The target is endoribonuclease YbeY from a Rhodospirillaceae bacterium.

Target sequence: MLMLILRKGTMAEQGKVQKELYLVRLMADRADTLTICLRDDEPKWHNLKFDVGMCCEAALRASFEAAGQIAVRGEVSILLSSDSVIARLNRKYRGVEGPTNVLSFPAASISSRFEPEIPPLLGDIVVAFETLVEEAEAARITIRAHLAHMVVHGALHLLGFDHQVGAEAEVMEKLEVESLQSLGIGSPYLESSLRG

Starting minibinder sequence: MSREDFSEEDVLAAEKLYRALRRRLLSSDEFDAELFADYAFTRSIYSRFVYGPPLISGSDGSPLDDEFYLRRFKEMYKEYLEAKEKR

In silico complex, binder last:
């Protein structure tokens, strides 16, 4: 078909043509159906010694694979932010004072009904830089490993997993361990009973 | 909790608000945390009407109170509509 030919014939302009190619890829190629929109509002993210964008993308894809969601279409938004921003979000939408390491805002399939030319937004993940670094130091793990874990954790919440009851917590933790191990990162839970 | 208290008009209004906030967010060169928060919250409320809970999660996992979130949404939505109509 026709879709592959259209992609070849329309690669001429940056803006409108690239949007058309993106839509065709989403319709024609499952491997291109999960995309990430990455933004930051904290310059300190750029001082890290690894590719933060690649880390976030790999962690997101690993979490979806571990959860068996290889066929999911859509976009995940990740905001690499700060304690001050996430504390305001935490207070405004959860009534909790102070920062946290990650917040997730689920939104599955909302855009497909009202904006059919763009991929559905699955949700947003917000990560706080200062809390992330402090926790990584306290746990004696790399910032990269902790960032990957926070993105995996947030992504599983977007997929509907939770950890409020024992059985659900065990499933979610297992998926987190599987996700991180596929990235070459050790389990954050194997030492939890001994570390305190 | 099924949302019998939310009318089809409320769902359509959430859609209108969601779209307006999204356009402002995407058209801005500079990130605005308050605009993002309003967008994400409004989108989450709409998604809840269609797909159910949960709305927002942190690393501690648990939303504190579904009634708190719903009351806050109704208050924010009413204030937004009043402000928009006065303009």
């Amino acid at each position: 078909m026709l879709m592959l030919i259209l992609r070849k014939g329309t690669m001429a302009e940056q803006g409108k043509v690239q949007k058309e190619l993106y839509l065709v890829r989403l319709m024609a190629d499952r491997a291109d159906t999960l995309t990430i929109c990455l933004r930051d509002d904290e310059p300190k993210w750029h001082n890290l010694k690894f590719d933060v964008g690649m880390c976030c993308e790999a962690a997101l894809r690993a979490s979806f694979e571990a959860a068996g969601q290889i066929a999911v279409r859509g976009e995940v938004s990740i905001l690499l932010s700060s304690d001050s921003v996430i504390a305001r979000l935490n207070r405004k939408y959860r009534g909790v004072e102070g920062p946290t390491n990650v917040l997730s805002f689920p939104a599955a399939s909302i855009s497909s009904r009202f904006e059919p030319e763009i991929p559905p937004l699955l949700g947003d993940i917000v990560v706080a830089f200062e809390t992330l670094v402090e926790e990584a130091e306290a746990a004696r793990i790399t910032i990269r490993a902790h960032l990957a874990h926070m993105v995996v954790h947030g992504a599983l919440h977007l997929l509907g997993f939770d950890h409020q009851v024992g059985a659900e917590a065990e499933v979610m933790e297992k998926l987190e361990v599987e996700s991180l191990q596929s990235l070459g990162i050790g389990s954050p839970y194997l030492e939890s009973s001994l570390r305190g | 909790m099924s949302r019998e208290d939310f009318s089809e008009e409320d769902v359509l209004a959430a859609e209108k608000l969601y779209r307006a906030l999204r356009r402002r967010l995407l058209s801005s060169d500079e990130f605005d945390a308050e605009l993002f928060a309003d967008y994400a919250f409004t989108r989450s409320i709409y998604s809840r009407f269609v797909y159910g809970p949960p709305l927002i999660s942190g690393s501690d996992g648990s939303p504190l109170d579904d009634e708190f979130y719903l009351r806050r949404f109704k208050e924010m939505y009413k204030e937004y509509l009043e402000a928009k109509e006065k303009r």

All structures and changes in binding described here are computational predictions, not experimental observations.

The first design combines E34R and S62P and is predicted to bind worse than the starting minibinder. Glu34, in the binder's second helix, forms a salt bridge with target Arg88, while loop residue Ser62 only grazes target Arg94 and Gln164. The variant cannot be placed reliably, so its contacts are unknown. Arginine could turn an attraction into a repulsion, or proline could constrain the loop unfavorably.

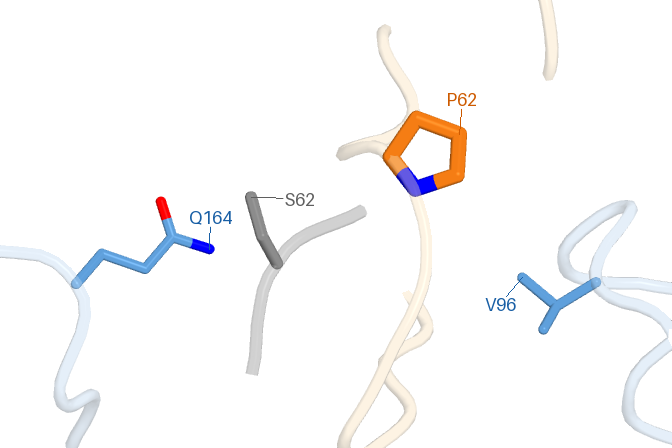
S62P near target Val96 and Gln164, with the variant laid onto the earlier pose; the old side chain is gray, the new one orange and target residues blue. The close-ups each come from a single predicted structure, whose polar contacts are dashed; a bond that most other predictions lack is treated as absent in the text.

With S59G alone, predicted binding is unchanged. The binder's loop loses hydrogen bonds to target Asn101 and His163, but the glycine backbone bonds to Thr100 and His153 and still pairs with the backbone of Val102. The serine hydroxyl thus seems dispensable. The starting design is retained.

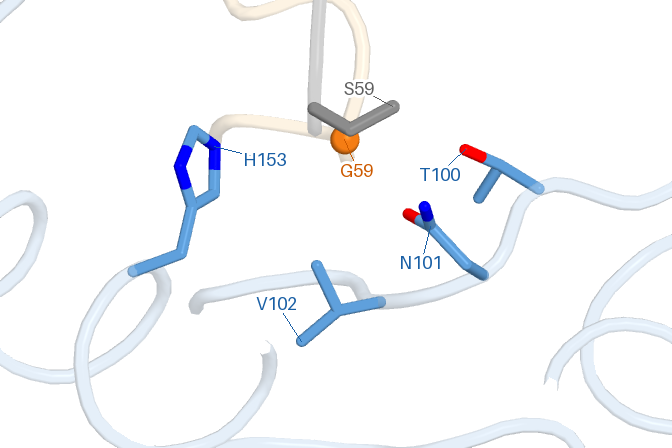
S59G beside target Thr100, Asn101, Val102 and His153.

Together, R43S, P53L and L64A are predicted to stabilize the complex. Arg43, in the second helix, lies against target Ala107, Ile110 and Leu121 and forms a salt bridge with Asp124, whereas serine keeps only a light touch on Ala107 and Ile110. In the binder's loop, Leu53 reaches target Ala107 and Ala108 where proline had no lasting contact, and Ala64 sits closer against target Arg94 than leucine did. The new nonpolar packing may outweigh the lost salt bridge, although no substitution is isolated. This becomes the best design so far.

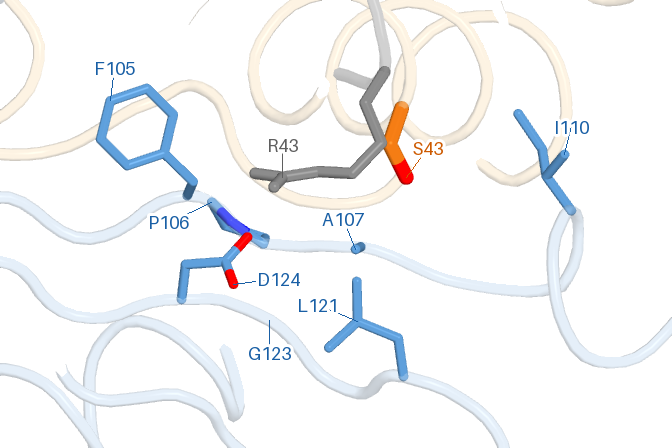
R43S near target Ala107, Ile110, Leu121 and Asp124.

A design adding F41Y and S44Y is expected to be a much weaker binder and is set aside. In the second helix, Phe41 rests on target Tyr93, and Ser44 hydrogen-bonds to the backbone of target Pro106. No reliable pose emerges for the variant. A tyrosine ring may not fit where the small serine sits, and the hydroxyl added at position 41 could also interfere.

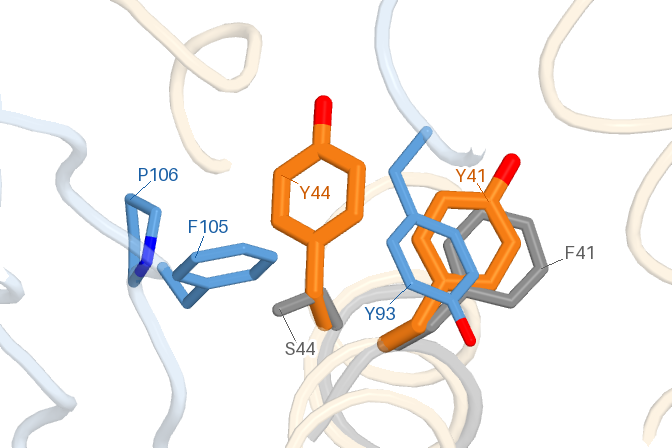
F41Y and S44Y with target Tyr93, Phe105 and Pro106.

The pair S44I and Y51I is predicted to be severely damaging. Isoleucine cannot reproduce the side-chain hydrogen bond from Ser44 to target Pro106, and it also replaces Tyr51, which only brushes target Ala108 and Ser109. The pose is again uncertain, and the design is dropped. Both bulky replacements of Ser44 accompany large predicted losses, suggesting a need for a small polar residue, though neither is tested alone.

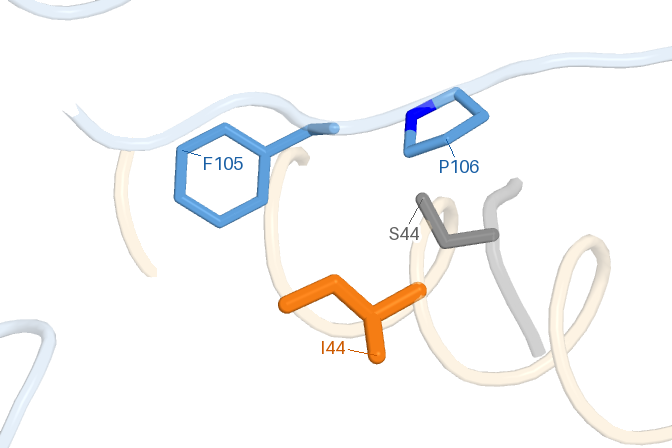
S44I beside target Phe105 and Pro106.

R22D and L26Q, both in the first helix, are predicted to be tolerated. Aspartate gives up the salt bridge from Arg22 to target Glu115, and position 26 moves from target Leu4 to Met11. That salt bridge may contribute little, as is common for exposed charge pairs. The best design so far stays as it is.

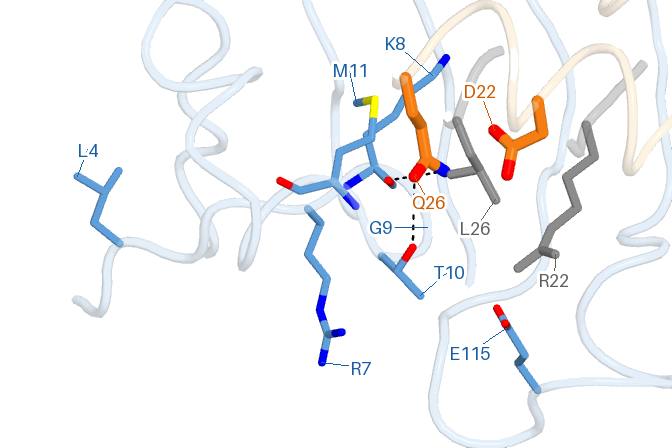
R22D and L26Q with target Leu4, Met11 and Glu115.

The single substitution A37G is predicted to bind better and is carried forward. Ala37, in the second helix, packs against target Leu89 and Tyr93, which glycine scarcely reaches. Binder Phe36 gains contact with target Val126, while Leu53, Ser59 and Phe68 lose contacts with target Ala107, Asn101 and Tyr93, respectively. Removing the methyl group may let the helix settle differently, but the contacts do not clearly explain the gain.

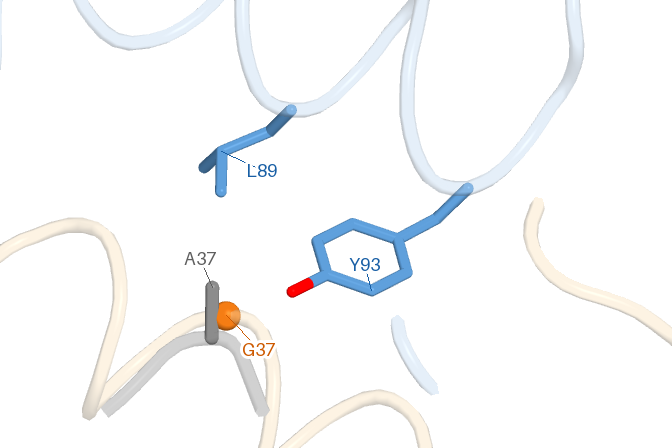
A37G facing target Leu89 and Tyr93.

Combining E34L, A40N and Y69T is predicted to destabilize the complex greatly, and the design is discarded. Beforehand, Glu34 only skims target Arg88, Lys92 and Tyr93, Tyr69 in the third helix skims target Tyr93 and Arg94, and Ala40 lies against target Phe105. The variant has no dependable pose. A larger, polar asparagine may suit that aromatic surface poorly, and leucine removes a negative charge near basic residues, but these effects cannot be separated.

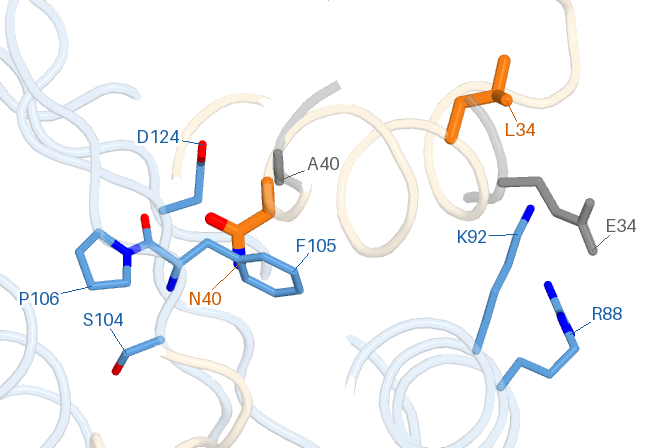
A40N and E34L near target Arg88, Lys92 and Phe105, with the variant laid onto the earlier pose.

When S59G is paired with R72Q, predicted binding is improved. Gly59 bonds to target Thr100 through its backbone and adds backbone pairing with Val102. Gln72, in the third helix, preserves arginine's hydrogen bond to the backbone of target Lys92, and binder Phe68 regains target Tyr93. Removing a positive charge near target Lys92 and Arg94 may help. S59G alone was neutral, but in an earlier background, so R72Q cannot take sole credit. Both join the best design so far.

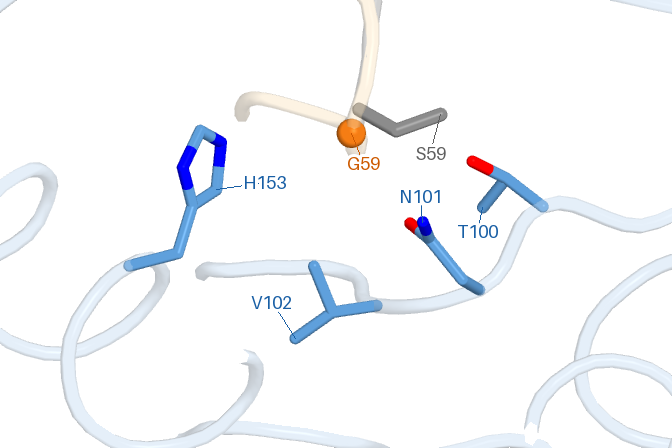
S59G with target Thr100, Asn101, Val102 and His153.

The design bearing I45M and S57I is expected to be a weaker binder and is not kept. Position 45, in the second helix, has no persistent target contact with either side chain. Loop residue Ile57, like serine, pairs with the backbone of target Ser104 and rests on His157. Binder Pro54 loses target Gly160, while Gly59 gains a hydrogen bond to target His153. These small changes leave the loss unexplained.

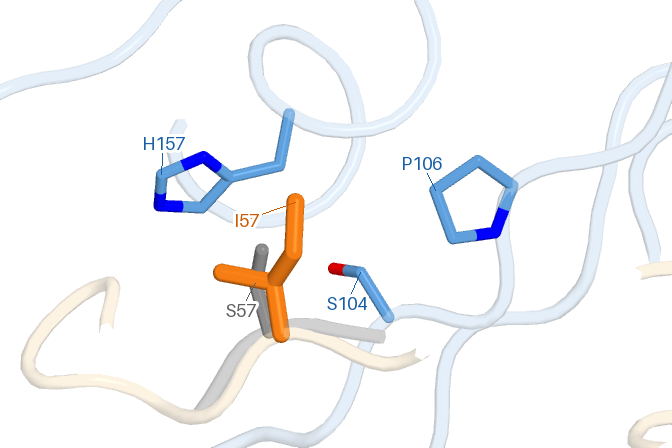
S57I beside target Ser104, Pro106 and His157.

S62K leaves predicted binding essentially unchanged and is not adopted. Where serine brushes target Gln164, lysine makes a backbone hydrogen bond to target Arg94, and the backbone of binder Asp60 bonds to target Thr100. Neither bond uses the lysine side chain, which may explain why it adds little.

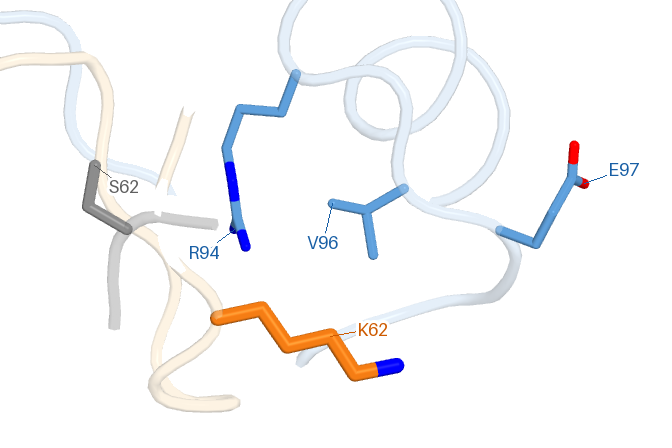
S62K near target Arg94, Val96 and Glu97, with the old binder laid onto the new pose.

Y18F, L25I and L26Y, all in the first helix, are predicted to be damaging in combination. Previously without stable contacts, positions 25 and 26 both make backbone hydrogen bonds to target Arg39, and Tyr26 also packs against target Cys37, Arg39 and Ser77 and bonds to Asp124. However, the binder shifts: position 18 and Tyr46 leave target Ile110, and binder Tyr39 leaves target Leu121, which binder Arg19 now meets. The new contacts apparently fail to repay the displaced aromatic packing, and the design is set aside.

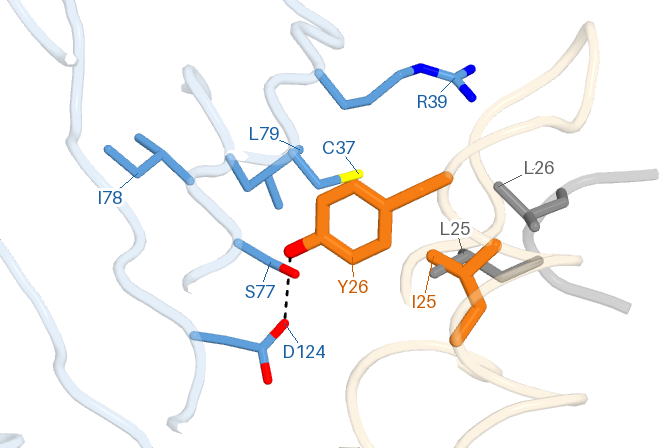
L26Y and L25I near target Cys37, Arg39, Ser77 and Asp124, with the old binder laid onto the new pose.

Introducing S47G and L55G is predicted to be advantageous. Ser47, in the second helix, packs on target Ala107 and hydrogen-bonds to the backbone of Ala108, whereas glycine just grazes Ala108. Loop position 55 stays in slight contact with target Pro106 and now also Ser104, and binder Pro54 loses target Gly160. The contacts do not account for the gain, though glycine might relieve crowding or backbone strain. Both substitutions are carried forward.

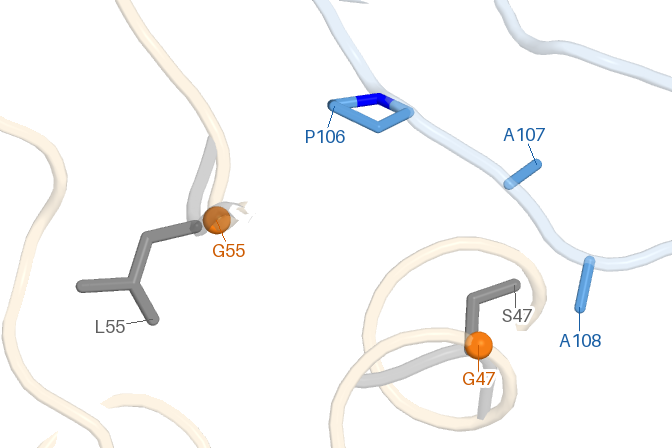
S47G and L55G beside target Pro106, Ala107 and Ala108.

With D29W, predicted binding is reduced, so the best design so far stands. Loop residue Asp29 has no lasting target contact, and tryptophan only brushes target Val17 and Arg39. The pose shifts, bringing binder Glu8, Val11 and Glu15 to target Arg113, Ile110 and Ser109, respectively. Binder Tyr18 and Tyr46 meanwhile lose target Ile110, and Pro54 loses target Pro106. Once more, a predicted loss accompanies the departure of aromatic rings from Ile110, suggesting that this packing matters.

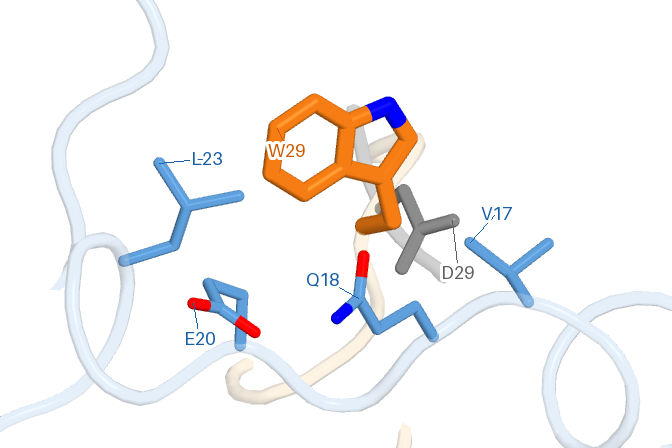
D29W near target Val17, Gln18, Glu20 and Leu23, with the old binder laid onto the new pose.

A33P, I56P and S57I together are predicted to be tolerated, without benefit, and are not retained. Pro33, early in the second helix, packs on target Val85 more fully than alanine. Pro56 keeps isoleucine's contacts with target Arg94 and Phe105 but loses Leu103, and binder Ser44 gains target Phe105. Ile57 again preserves the contacts with target Ser104 and His157. The earlier predicted loss with S57I may therefore reflect I45M, or be offset here.

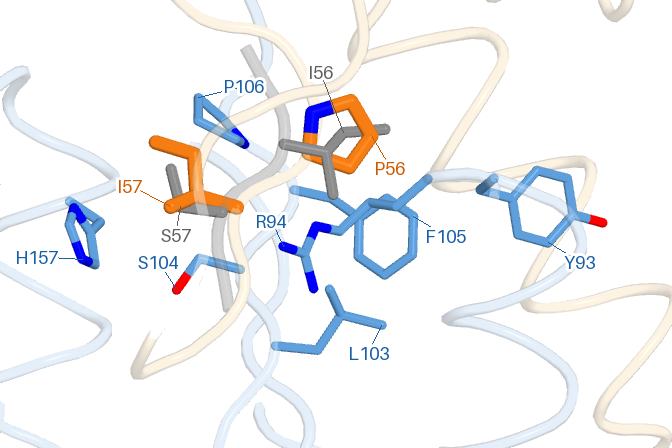
I56P and S57I with target Arg94, Leu103, Ser104, Phe105 and His157.

The best design overall carries A37G, R43S, S47G, P53L, L55G, S59G, L64A and R72Q. It has a confidently modelled interface and is predicted to bind much better than the starting minibinder.

Final sequence: MSREDFSEEDVLAAEKLYRALRRRLLSSDEFDAELFGDYAFTSSIYGRFVYGLPGISGGDGSPADDEFYLRQFKEMYKEYLEAKEKR

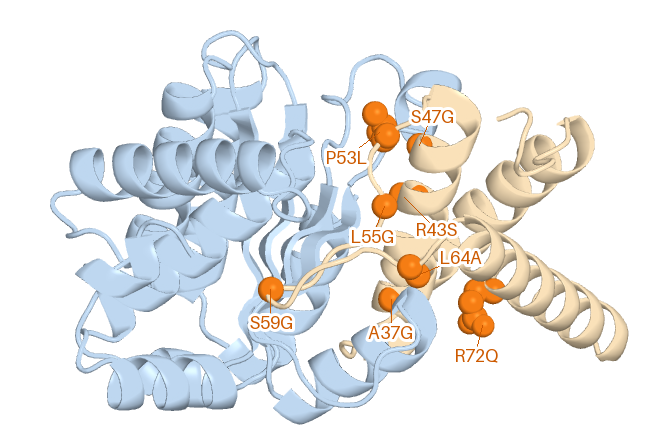
The final complex, with the target pale blue, the binder pale orange and side chains that differ from the start as orange spheres.

The predictions favor a binder that covers the target's nonpolar patches with aromatic and aliphatic side chains: Tyr18 and Tyr46 on target Ile110, Phe31 and Phe36 on target Leu79, Phe41 and Phe68 on target Tyr93, Leu53 on target Ala108, and Ile56 on target Phe105. Binder loop positions 57 and 59 pair with target Ser104 and Val102 through the backbone, with little apparent need for particular side chains. Near target Lys92 and Arg94, the favored design places acidic Glu34, Asp38 and Asp60 and neutral Gln72.

Along the second helix, the predictions favor small residues: glycine at 37 and, on evidence from combined substitutions, alanine at 40, serine at 43, a hydrogen-bonding serine at 44 and glycine at 47. They argue against bulk at 40 or 44, loss of the acid at 34, and large aromatics at 26 or 29 that may draw the binder's tyrosines off target Ile110. Of these cautions, only the one at 29 rests on an isolated substitution.